# Side-chain swaps in a nanobody against an archaeal Roadblock/LAMTOR2 protein

A lone tryptophan near the C-terminus marks the site studied here on a Roadblock/LAMTOR2 domain-containing protein from unclassified Candidatus Bathyarchaeota. The site also includes a loop bearing aspartate and phenylalanine, and a helix with nonpolar side chains flanked by acidic ones. All structures and binding effects described here are computed, not measured.

Target sequence: MEECGVVKAGELREVLNSIRDEVPGIRALAVISYDGFVIESFMPSSVDEDLMAAMGSSVLSIAERMGLDLRLGNFELGIVAGSDGYLLLTRAGREAILMVLVNKEVKLGVALYSVKRAAVKVAKALEGVSVEELIASRWAEMA

Starting nanobody (VHH): DVQLQASGGGSVQAGGSLRLSCVASQNISKFFLMGWYRQVPGSQRERVALISPRSSRAAGSVEGRFTISRDNAKNSIYLQMNNLKPEDSAVYYCRAIRGSVYWGQGTQVTVSS

Predicted starting complex, target first:
């Protein structure tokens, strides 16, 4: 069980590495749970991963409520566009959100395509894996 | 603006217990994440325990010894610290996230052997 969880954690990390290499202009990426805990991330030390995960969870919560009220169906993708960059949030399977922060110069259509493909890879890596156990394992390894 | 006031620090012998409290000036049921961090001089703040509306986590170095909890009626979170060790000595800060990030002032914990 723990070895299976460690293999899946390593598989997810490898998937995130490949996504980081494939997404142009990437500044940070993370896979988070719906209640705002990091499952795995690649972020520069200047990025507060707990803040990013909490903010992503809150955006999802608001977007899902809006989707219900406006009859949009289930949340699939959100974009926060700023003057200096884009934050893309996409559902990755039933239990996770993939968050990707990219530079302003990235063409949005390219970023969207890349992130949607990435979300499929993340969802596949999480199949049959307890997100709660991954988070617990991550916290057990930290000081 | 949200103000956080941390308290409950002090000096204790190894093996002892302390309970930290963090009182918010506003309703904490609306925060997305709250938690405790600690810092020794010359180091970065390190994550100790976090709590969301659904669940909580504690760092492996304190797992089984520290428990984070929240009381929405008192606008407070707590850190129950048991079986304290000298390496737990640090300034402990509470943190809350509700759109913006808010930090409390810190409370000193000193554990002597």
């Amino acid at each position: 069980m723990e070895e299976c969880g460690v293999v899946k954690a390593g598989e997810l990390r490898e998937v995130l590495n490949s996504i980081r290499d494939e997404v142009p202009g990437i500044r940070a990426l993370a896979v988070i749970s719906y209640d705002g805990f990091v499952i795995e991330s690649f972020m520069p030390s200047s990025v507060d991963e707990d803040l990013m995960a909490a903010m992503g969870s809150s955006v999802l919560s608001i977007a899902e409520r809006m989707g219900l009220d406006l009859r949009l169906g289930n949340f699939e993708l959100g974009i926060v566009a700023g003057s200096d960059g884009y934050l893309l949030l996409t559902r990755a399977g039933r239990e996770a959100i993939l968050m990707v922060l990219v530079n302003k110069e990235v063409k949005l259509g390219v970023a969207l395509y890349s992130v949607k493909r990435a979300a499929v890879k993340v969802a596949k890596a999480l199949e049959g894996v307890s997100v709660e156990e991954l988070i617990a394992s991550r916290w057990a390894e930290m000081a | 603006d949200v103000q956080l006031q941390a308290s409950g620090g002090g000096s204790v012998q190894a093996g002892g217990s302390l309970r930290l409290s963090c009182v918010a000036s506003q309703n904490i049921s609306k925060f997305f994440l709250m938690g405790w961090y600690r810092q020794v001089p010359g180091s970065q703040r390190e994550r100790v325990a976090l709590i969301s509306p659904r669940s909580s986590r504690a760092a492996g170095s304190v797992e089984g010894r520290f428990t984070i909890s929240r009381d929405n009626a008192k606008n407070s979170i707590y850190l129950q610290m048991n079986n304290l060790k000298p390496e737990d000595s640090a300034v402990y800060y509470c943190r809350a996230i509700r759109g913006s990030v808010y930090w409390g002032q810190g409370t000193q914990v000193t554990v002597s052997s």

Numbering is sequential along each chain and follows no antibody scheme. At the start, the binder's CDR2 faces target D35, F37 and W139, while CDR1 and CDR3 meet the helix carrying target L51, A54 and S58. Each round edits the running best and is compared with it.

## Round 1: R57T/A59S

In CDR2, binder R57 lies against target F37, I135 and W139 and forms a salt bridge with E132, while binder A59 grazes target W139 and M142. The pair of swaps is predicted to impair binding and is dropped. The variant cannot be placed reliably on the target, so contacts do not explain the loss.

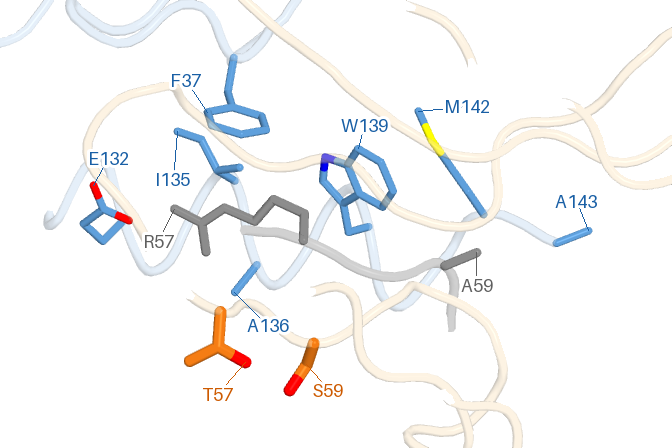
R57T/A59S laid onto the earlier design's pose near target F37, E132, I135 and W139, with old side chains gray, new ones orange and target residues blue. Here and below, any dashes link polar atoms that lie close in one sampled model; a bond that most other predictions lack is treated as absent in the text.

## Round 2: L50Y/R54D

Binder L50 rests on target F37, D50 and W139, and binder R54, also in CDR2, touches target D35. Predicted affinity falls, and the starting design stays. No dependable arrangement emerges. Tyrosine may be too bulky here, or the new aspartate may be repelled by target D35.

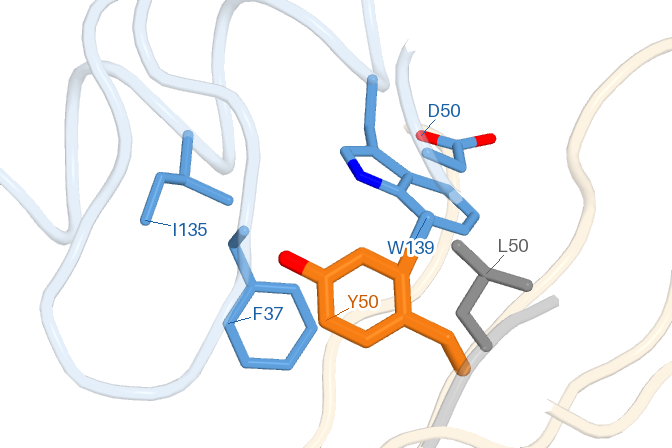
L50Y beside target F37, D50 and W139.

## Round 3: F32M

Binder F32, in CDR1, contacts target S58. With methionine in its place the modelled interface improves, and F32M is carried forward.

M32 reaches target A54 and M55 as well as S58, suggesting that a flexible chain follows this helix better than a rigid ring. Binder R57 and R95 also gain salt bridges to target D35 and D50, respectively, while binder L50 loses touch with target D50.

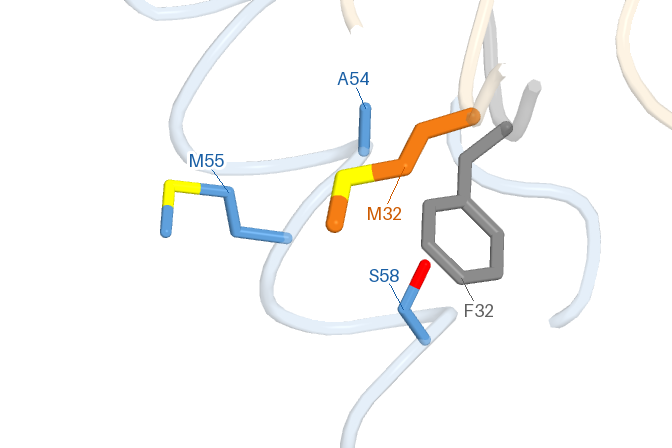
F32M with target A54, M55 and S58.

## Round 4: S52F/R95V

Binder S52 in CDR2 hydrogen-bonds to the backbone of target D35 and touches F37. Binder R95 in CDR3 pairs with target D48 and D50. The variant is predicted to bind far worse and is discarded. Its placement is uncertain, but neither new side chain can supply the original hydrogen bond or charge, so either swap could be responsible.

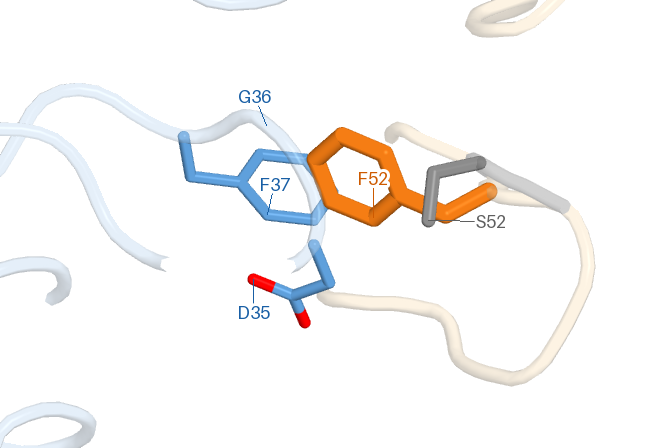
S52F laid onto the earlier design's pose, near target D35, G36 and F37.

## Round 5: L33F

In CDR1, binder L33 sits against target F37 and A54. The swap is predicted to be damaging, so leucine stays. There is no trustworthy geometry to inspect, although a larger, stiffer ring may simply not fit the space.

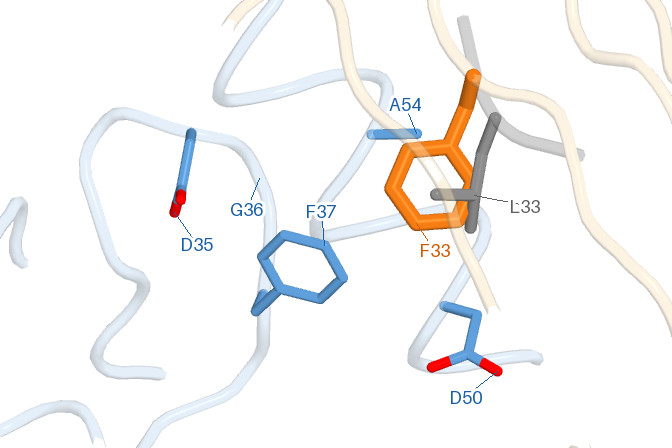
L33F near target F37, D50 and A54.

## Round 6: S55D

Binder S55, in CDR2, touches target D35 and hydrogen-bonds to it. The modelled interface deteriorates with aspartate, and serine is retained.

The new carboxylate lies close to target D35 and E132, making repulsion the likely cause. Binder S52 and R57 lose their bonds to target D35, and binder R95 its bridge to target D50. Gains elsewhere, including backbone hydrogen bonds to target W139 and M142, apparently fail to compensate.

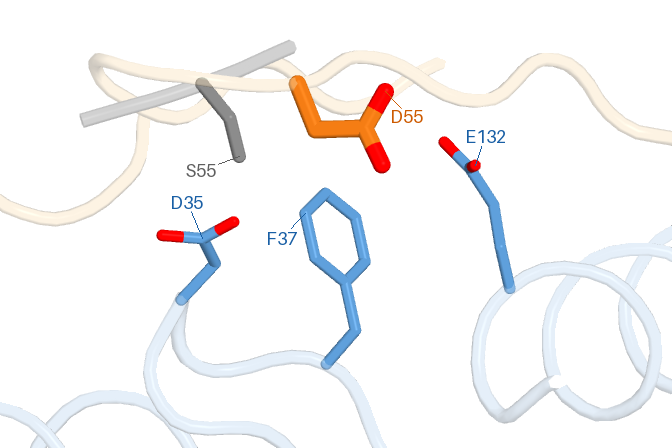
S55D with target D35, F37 and E132.

## Round 7: R54N/R57N

Binder R54 touches target D35, while binder R57 bridges to target D35 and E132 and lies along F37, I135 and W139. Replacing both is predicted to be tolerated, with no clear gain, so the running best stands.

N54 only brushes target D35, N57 keeps contact with target F37 and W139, and binder S55 loses its hydrogen bond. The salt bridges of R57 therefore seem dispensable in this background, perhaps because contact with the aromatic residues survives.

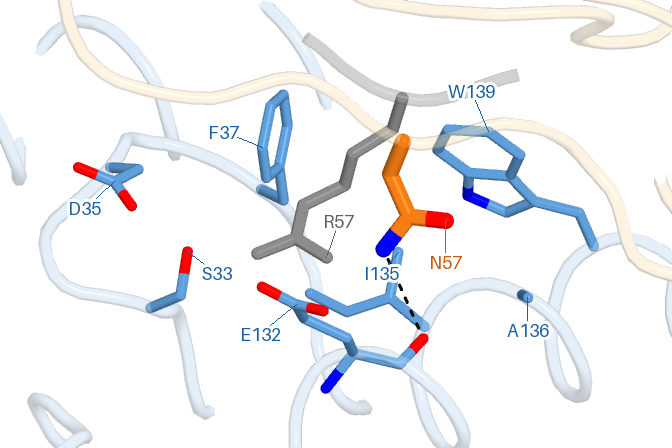
R57N among target D35, F37, E132 and W139.

## Round 8: A59N/R95H

Binder A59 rests on target W139, and binder R95 forms salt bridges with target D48 and D50. Predicted affinity falls sharply, and neither swap is kept. The complex is too uncertain to interpret. Loss of the charge on R95 is a plausible cause shared with round 4, but neither round isolates it.

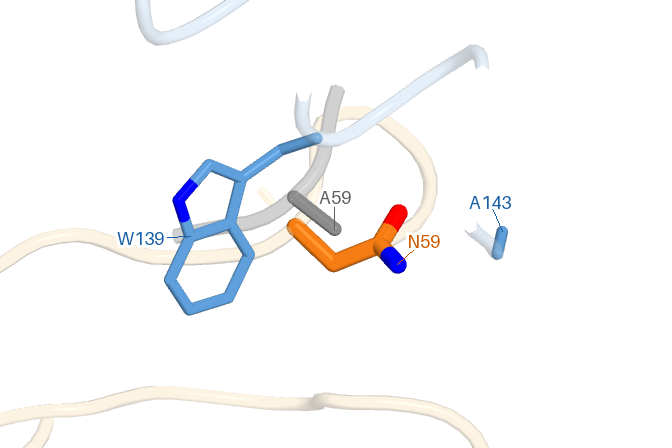
A59N next to target W139 and A143.

## Round 9: S52N

Binder S52 contacts target F37 and hydrogen-bonds to the backbone of D35. With asparagine the design is predicted to bind far better, and it becomes the running best.

N52 keeps the backbone bond and no longer lies against target F37. Its longer amide may meet the loop with better geometry, though these contacts alone do not explain so large a gain.

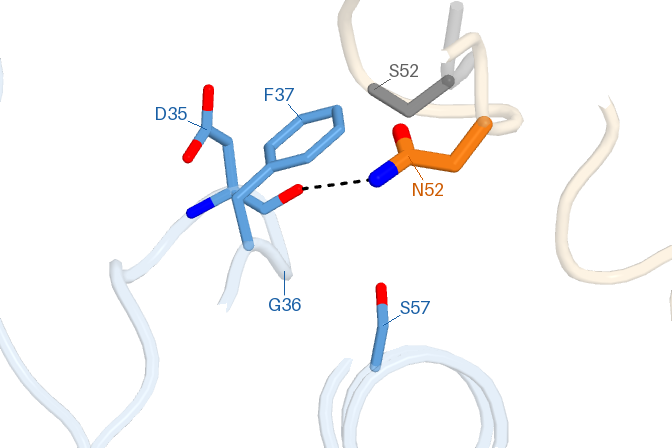
S52N with target D35, G36, F37 and S57.

## Round 10: A58F

Binder A58, in CDR2, makes only glancing contact with target W139. Predicted affinity is essentially unchanged, and the swap is not adopted. F58 engages the tryptophan just as lightly, which suggests that the added ring lies outside the interface.

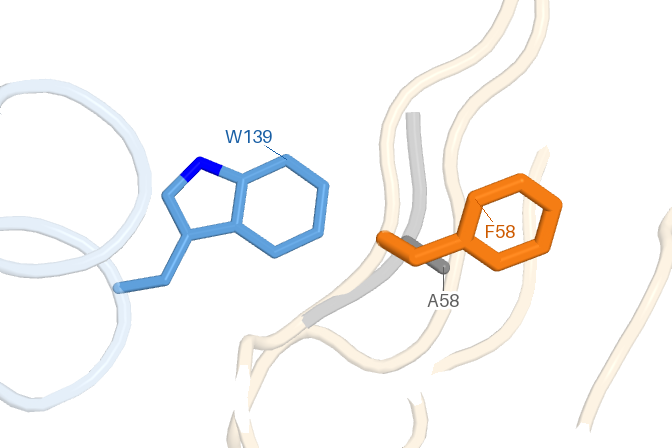
A58F near target W139.

## Round 11: L33R

Binder L33 now lies against target D50 and A54. Arginine is predicted to impair binding severely and is rejected.

R33 still touches target A54 and hydrogen-bonds to target S57, but the nanobody shifts. Although some new contacts form, binder M32 leaves target M55, and binder R54 loses a salt bridge that the running best makes with target E64. Together with L33F, this suggests that the position has little room for anything larger than leucine.

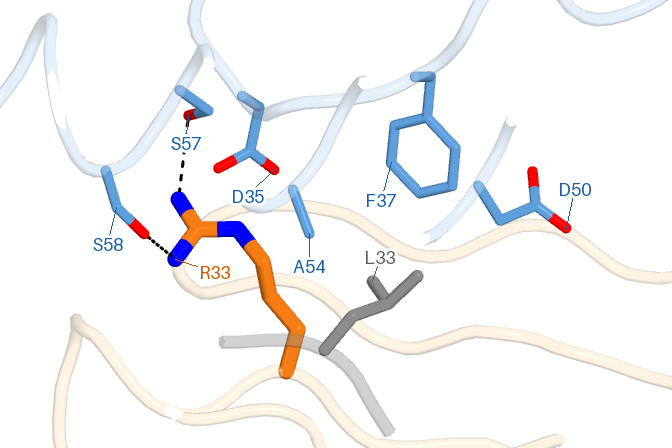
L33R among target D50, A54, S57 and S58.

## Round 12: L50V/G99R

Binder L50 contacts target F37, D50 and W139, while binder G99 in CDR3 skims target L51. The modelled interface deteriorates, leaving the running best unchanged.

V50 keeps target F37 and W139 but no longer reaches D50, and R99 finds no stable partner. In the binder, framework R47 loses its bridge to target E49 and A59 parts from target W139. Valine's shorter reach is a likely cause, though G99R may contribute.

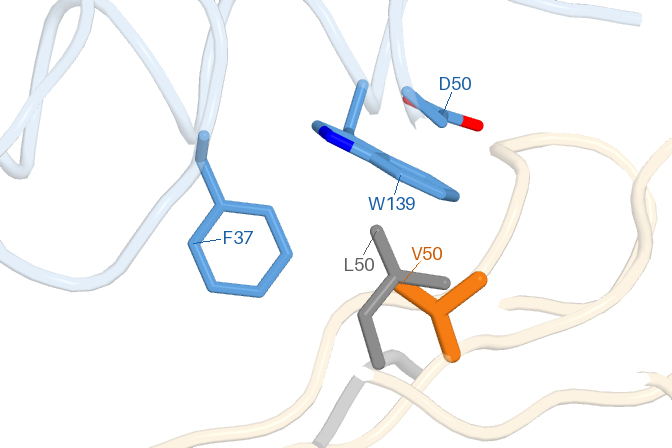
L50V with target F37, D50 and W139.

## Round 13: L50S/R57V

Binder L50 and R57 both lie on target F37 and W139. The leucine also touches target D50, while the arginine touches target I135 and bridges to D35 and E132. The combination is predicted to be highly damaging and is dropped.

S50 retains only target W139. V57 keeps the nonpolar contacts without the salt bridges, and binder R54 trades target E64 for D35. Since losing R57 is tolerated in round 7, reduced hydrophobic contact at binder position 50 is the likelier cause.

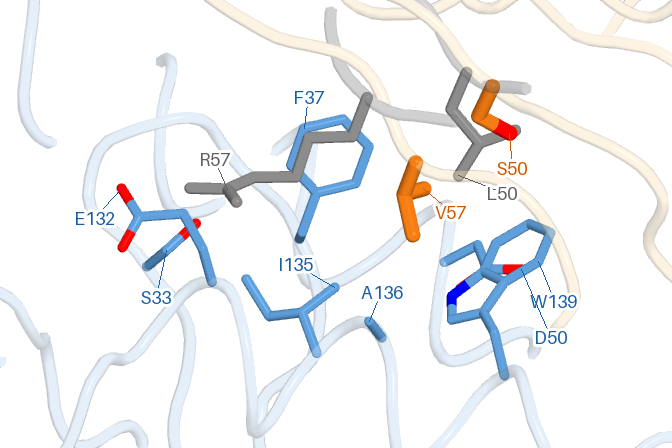
L50S/R57V amid target F37, D50, E132, I135 and W139.

## Round 14: I97S/R98F

In CDR3, binder I97 leans on target L51, and binder R98 has no lasting target contact. Predicted affinity rises, and both swaps enter the running best.

S97 still touches target L51, F98 has no steady partner, and binder R57 loses its bridge to target D35. These contacts do not account for the gain, and neither swap can be credited alone.

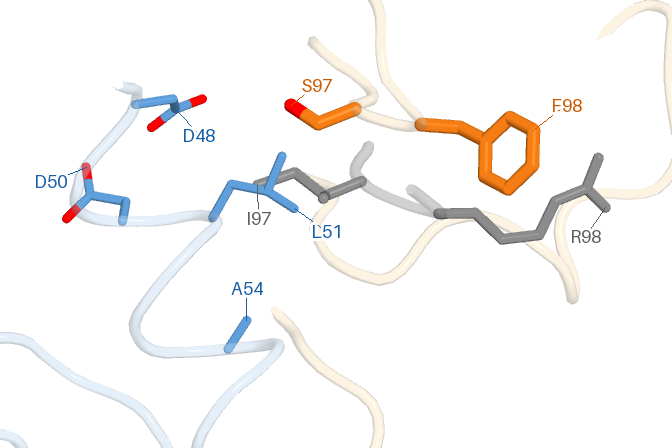
I97S/R98F near target D48, D50, L51 and A54.

## Round 15: S55Y/A59M

Binder S55 hydrogen-bonds to target D35, and binder A59 sits on target W139. This variant is predicted to bind worse and is set aside.

Both larger side chains keep those neighbours, but Y55 lacks the hydrogen bond. Binder N52 loses a bond to the backbone of target G36, and binder R54 loses its links to the target's Y34 backbone and E64. Extra bulk at either position may unsettle CDR2.

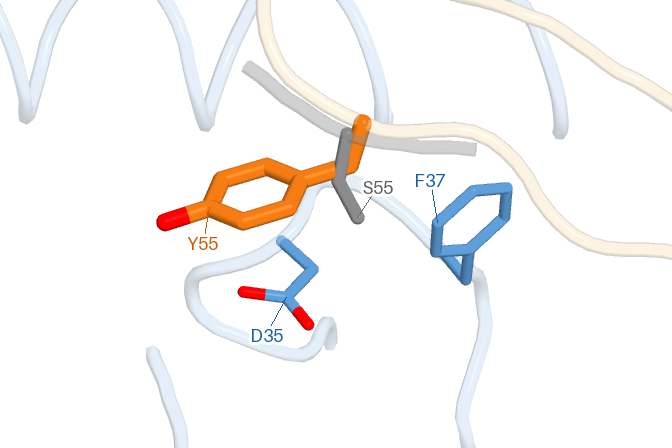
S55Y beside target D35 and F37.

## Round 16: A58V

Binder A58 remains at the fringe of target W139. Valine is predicted to be tolerated without benefit, so alanine stays. V58 scarcely meets the tryptophan, as with phenylalanine earlier, consistent with a peripheral position.

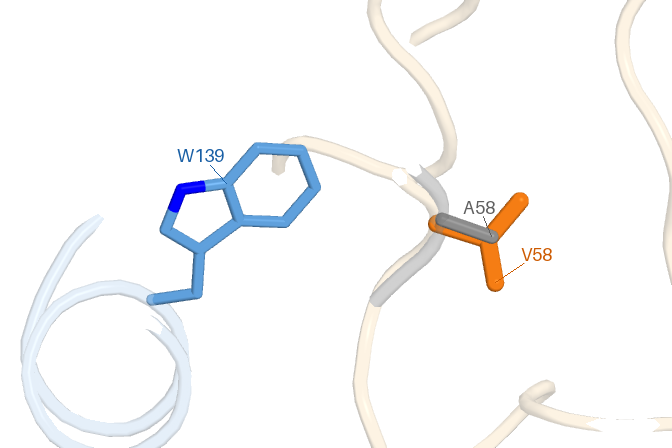
A58V alongside target W139.

## Round 17: L50D

Binder L50 is in contact with target D50 and W139. Predicted affinity falls steeply, and leucine is kept.

The new aspartate still touches target W139 but places a negative charge beside target D50. Binder R57 switches from target E132 to target D50, binder R47 loses its bridge to target E49, and binder L33 leaves target A54. Repulsion probably compounds the loss of hydrophobic surface.

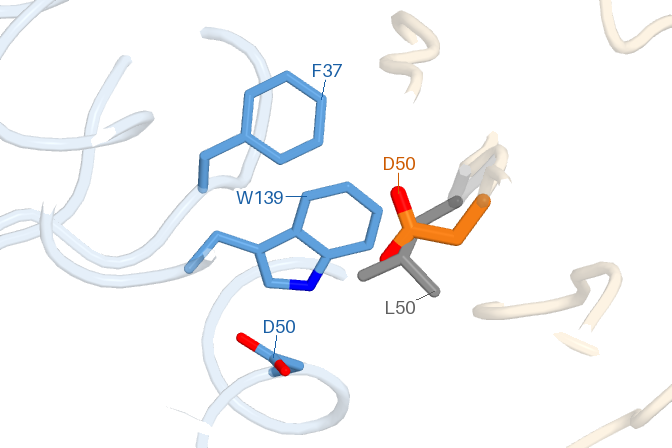
Binder L50D with target F37, D50 and W139.

## Round 18: P53K/G99F

Binder P53 in CDR2 lightly brushes target S58, and binder G99 now has no persistent target contact. The pair is predicted to be advantageous and is carried forward.

K53 and F99 engage the target no more than their predecessors. However, binder F98 settles onto target M55 as binder S97 leaves target L51. A rearranged CDR3 may explain the gain, but the contributions of the two swaps cannot be separated.

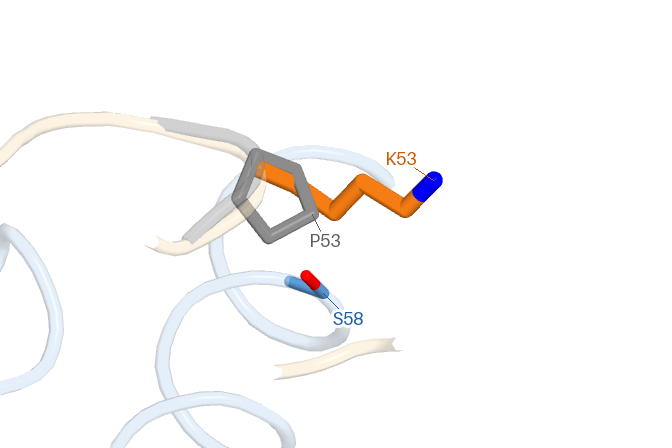
P53K near target S58.

## Final design: F32M/S52N/P53K/I97S/R98F/G99F

The design from round 18 is the best overall. It is predicted to bind far better than the starting nanobody, and its interface is modelled with confidence.

Final sequence: DVQLQASGGGSVQAGGSLRLSCVASQNISKFMLMGWYRQVPGSQRERVALINKRSSRAAGSVEGRFTISRDNAKNSIYLQMNNLKPEDSAVYYCRASFFSVYWGQGTQVTVSS

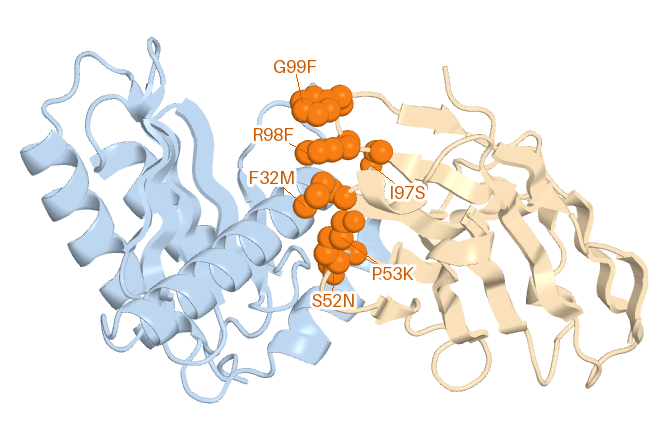
The whole final complex, with the target pale blue, the binder pale orange and side chains that differ from the start as orange spheres.

## What this target wants from a binder

At the target's D35 loop, the predictions favor compact, neutral hydrogen-bonding side chains. Binder N52, the most beneficial single swap, bonds to the backbone of target D35 and G36, with binder S55 alongside. Along the helix, they favor flexible methionine at binder position 32, against target M55, and leucine at 33, against target D50, L51 and A54. Binder F98 also reaches target M55, though its benefit is never isolated.

Target W139 is covered by binder R47, L50, R57 and A59, and every variant lacking L50 is predicted to bind worse. Binder arginines 47, 54, 57 and 95 pair with target D50, E64, E132 and D48, respectively. R95 appears worth keeping on the evidence of paired swaps, whereas R54 and R57 accept asparagine together in an earlier background, and R47 is untested.

The predictions favor avoiding acidic residues at binder positions 50 and 55 and side chains larger than leucine at 33. Less certainly, they argue against aromatic rings at 50, 52 and 55 and against enlarging A59. Binder position 58 accepts larger nonpolar residues with no predicted gain.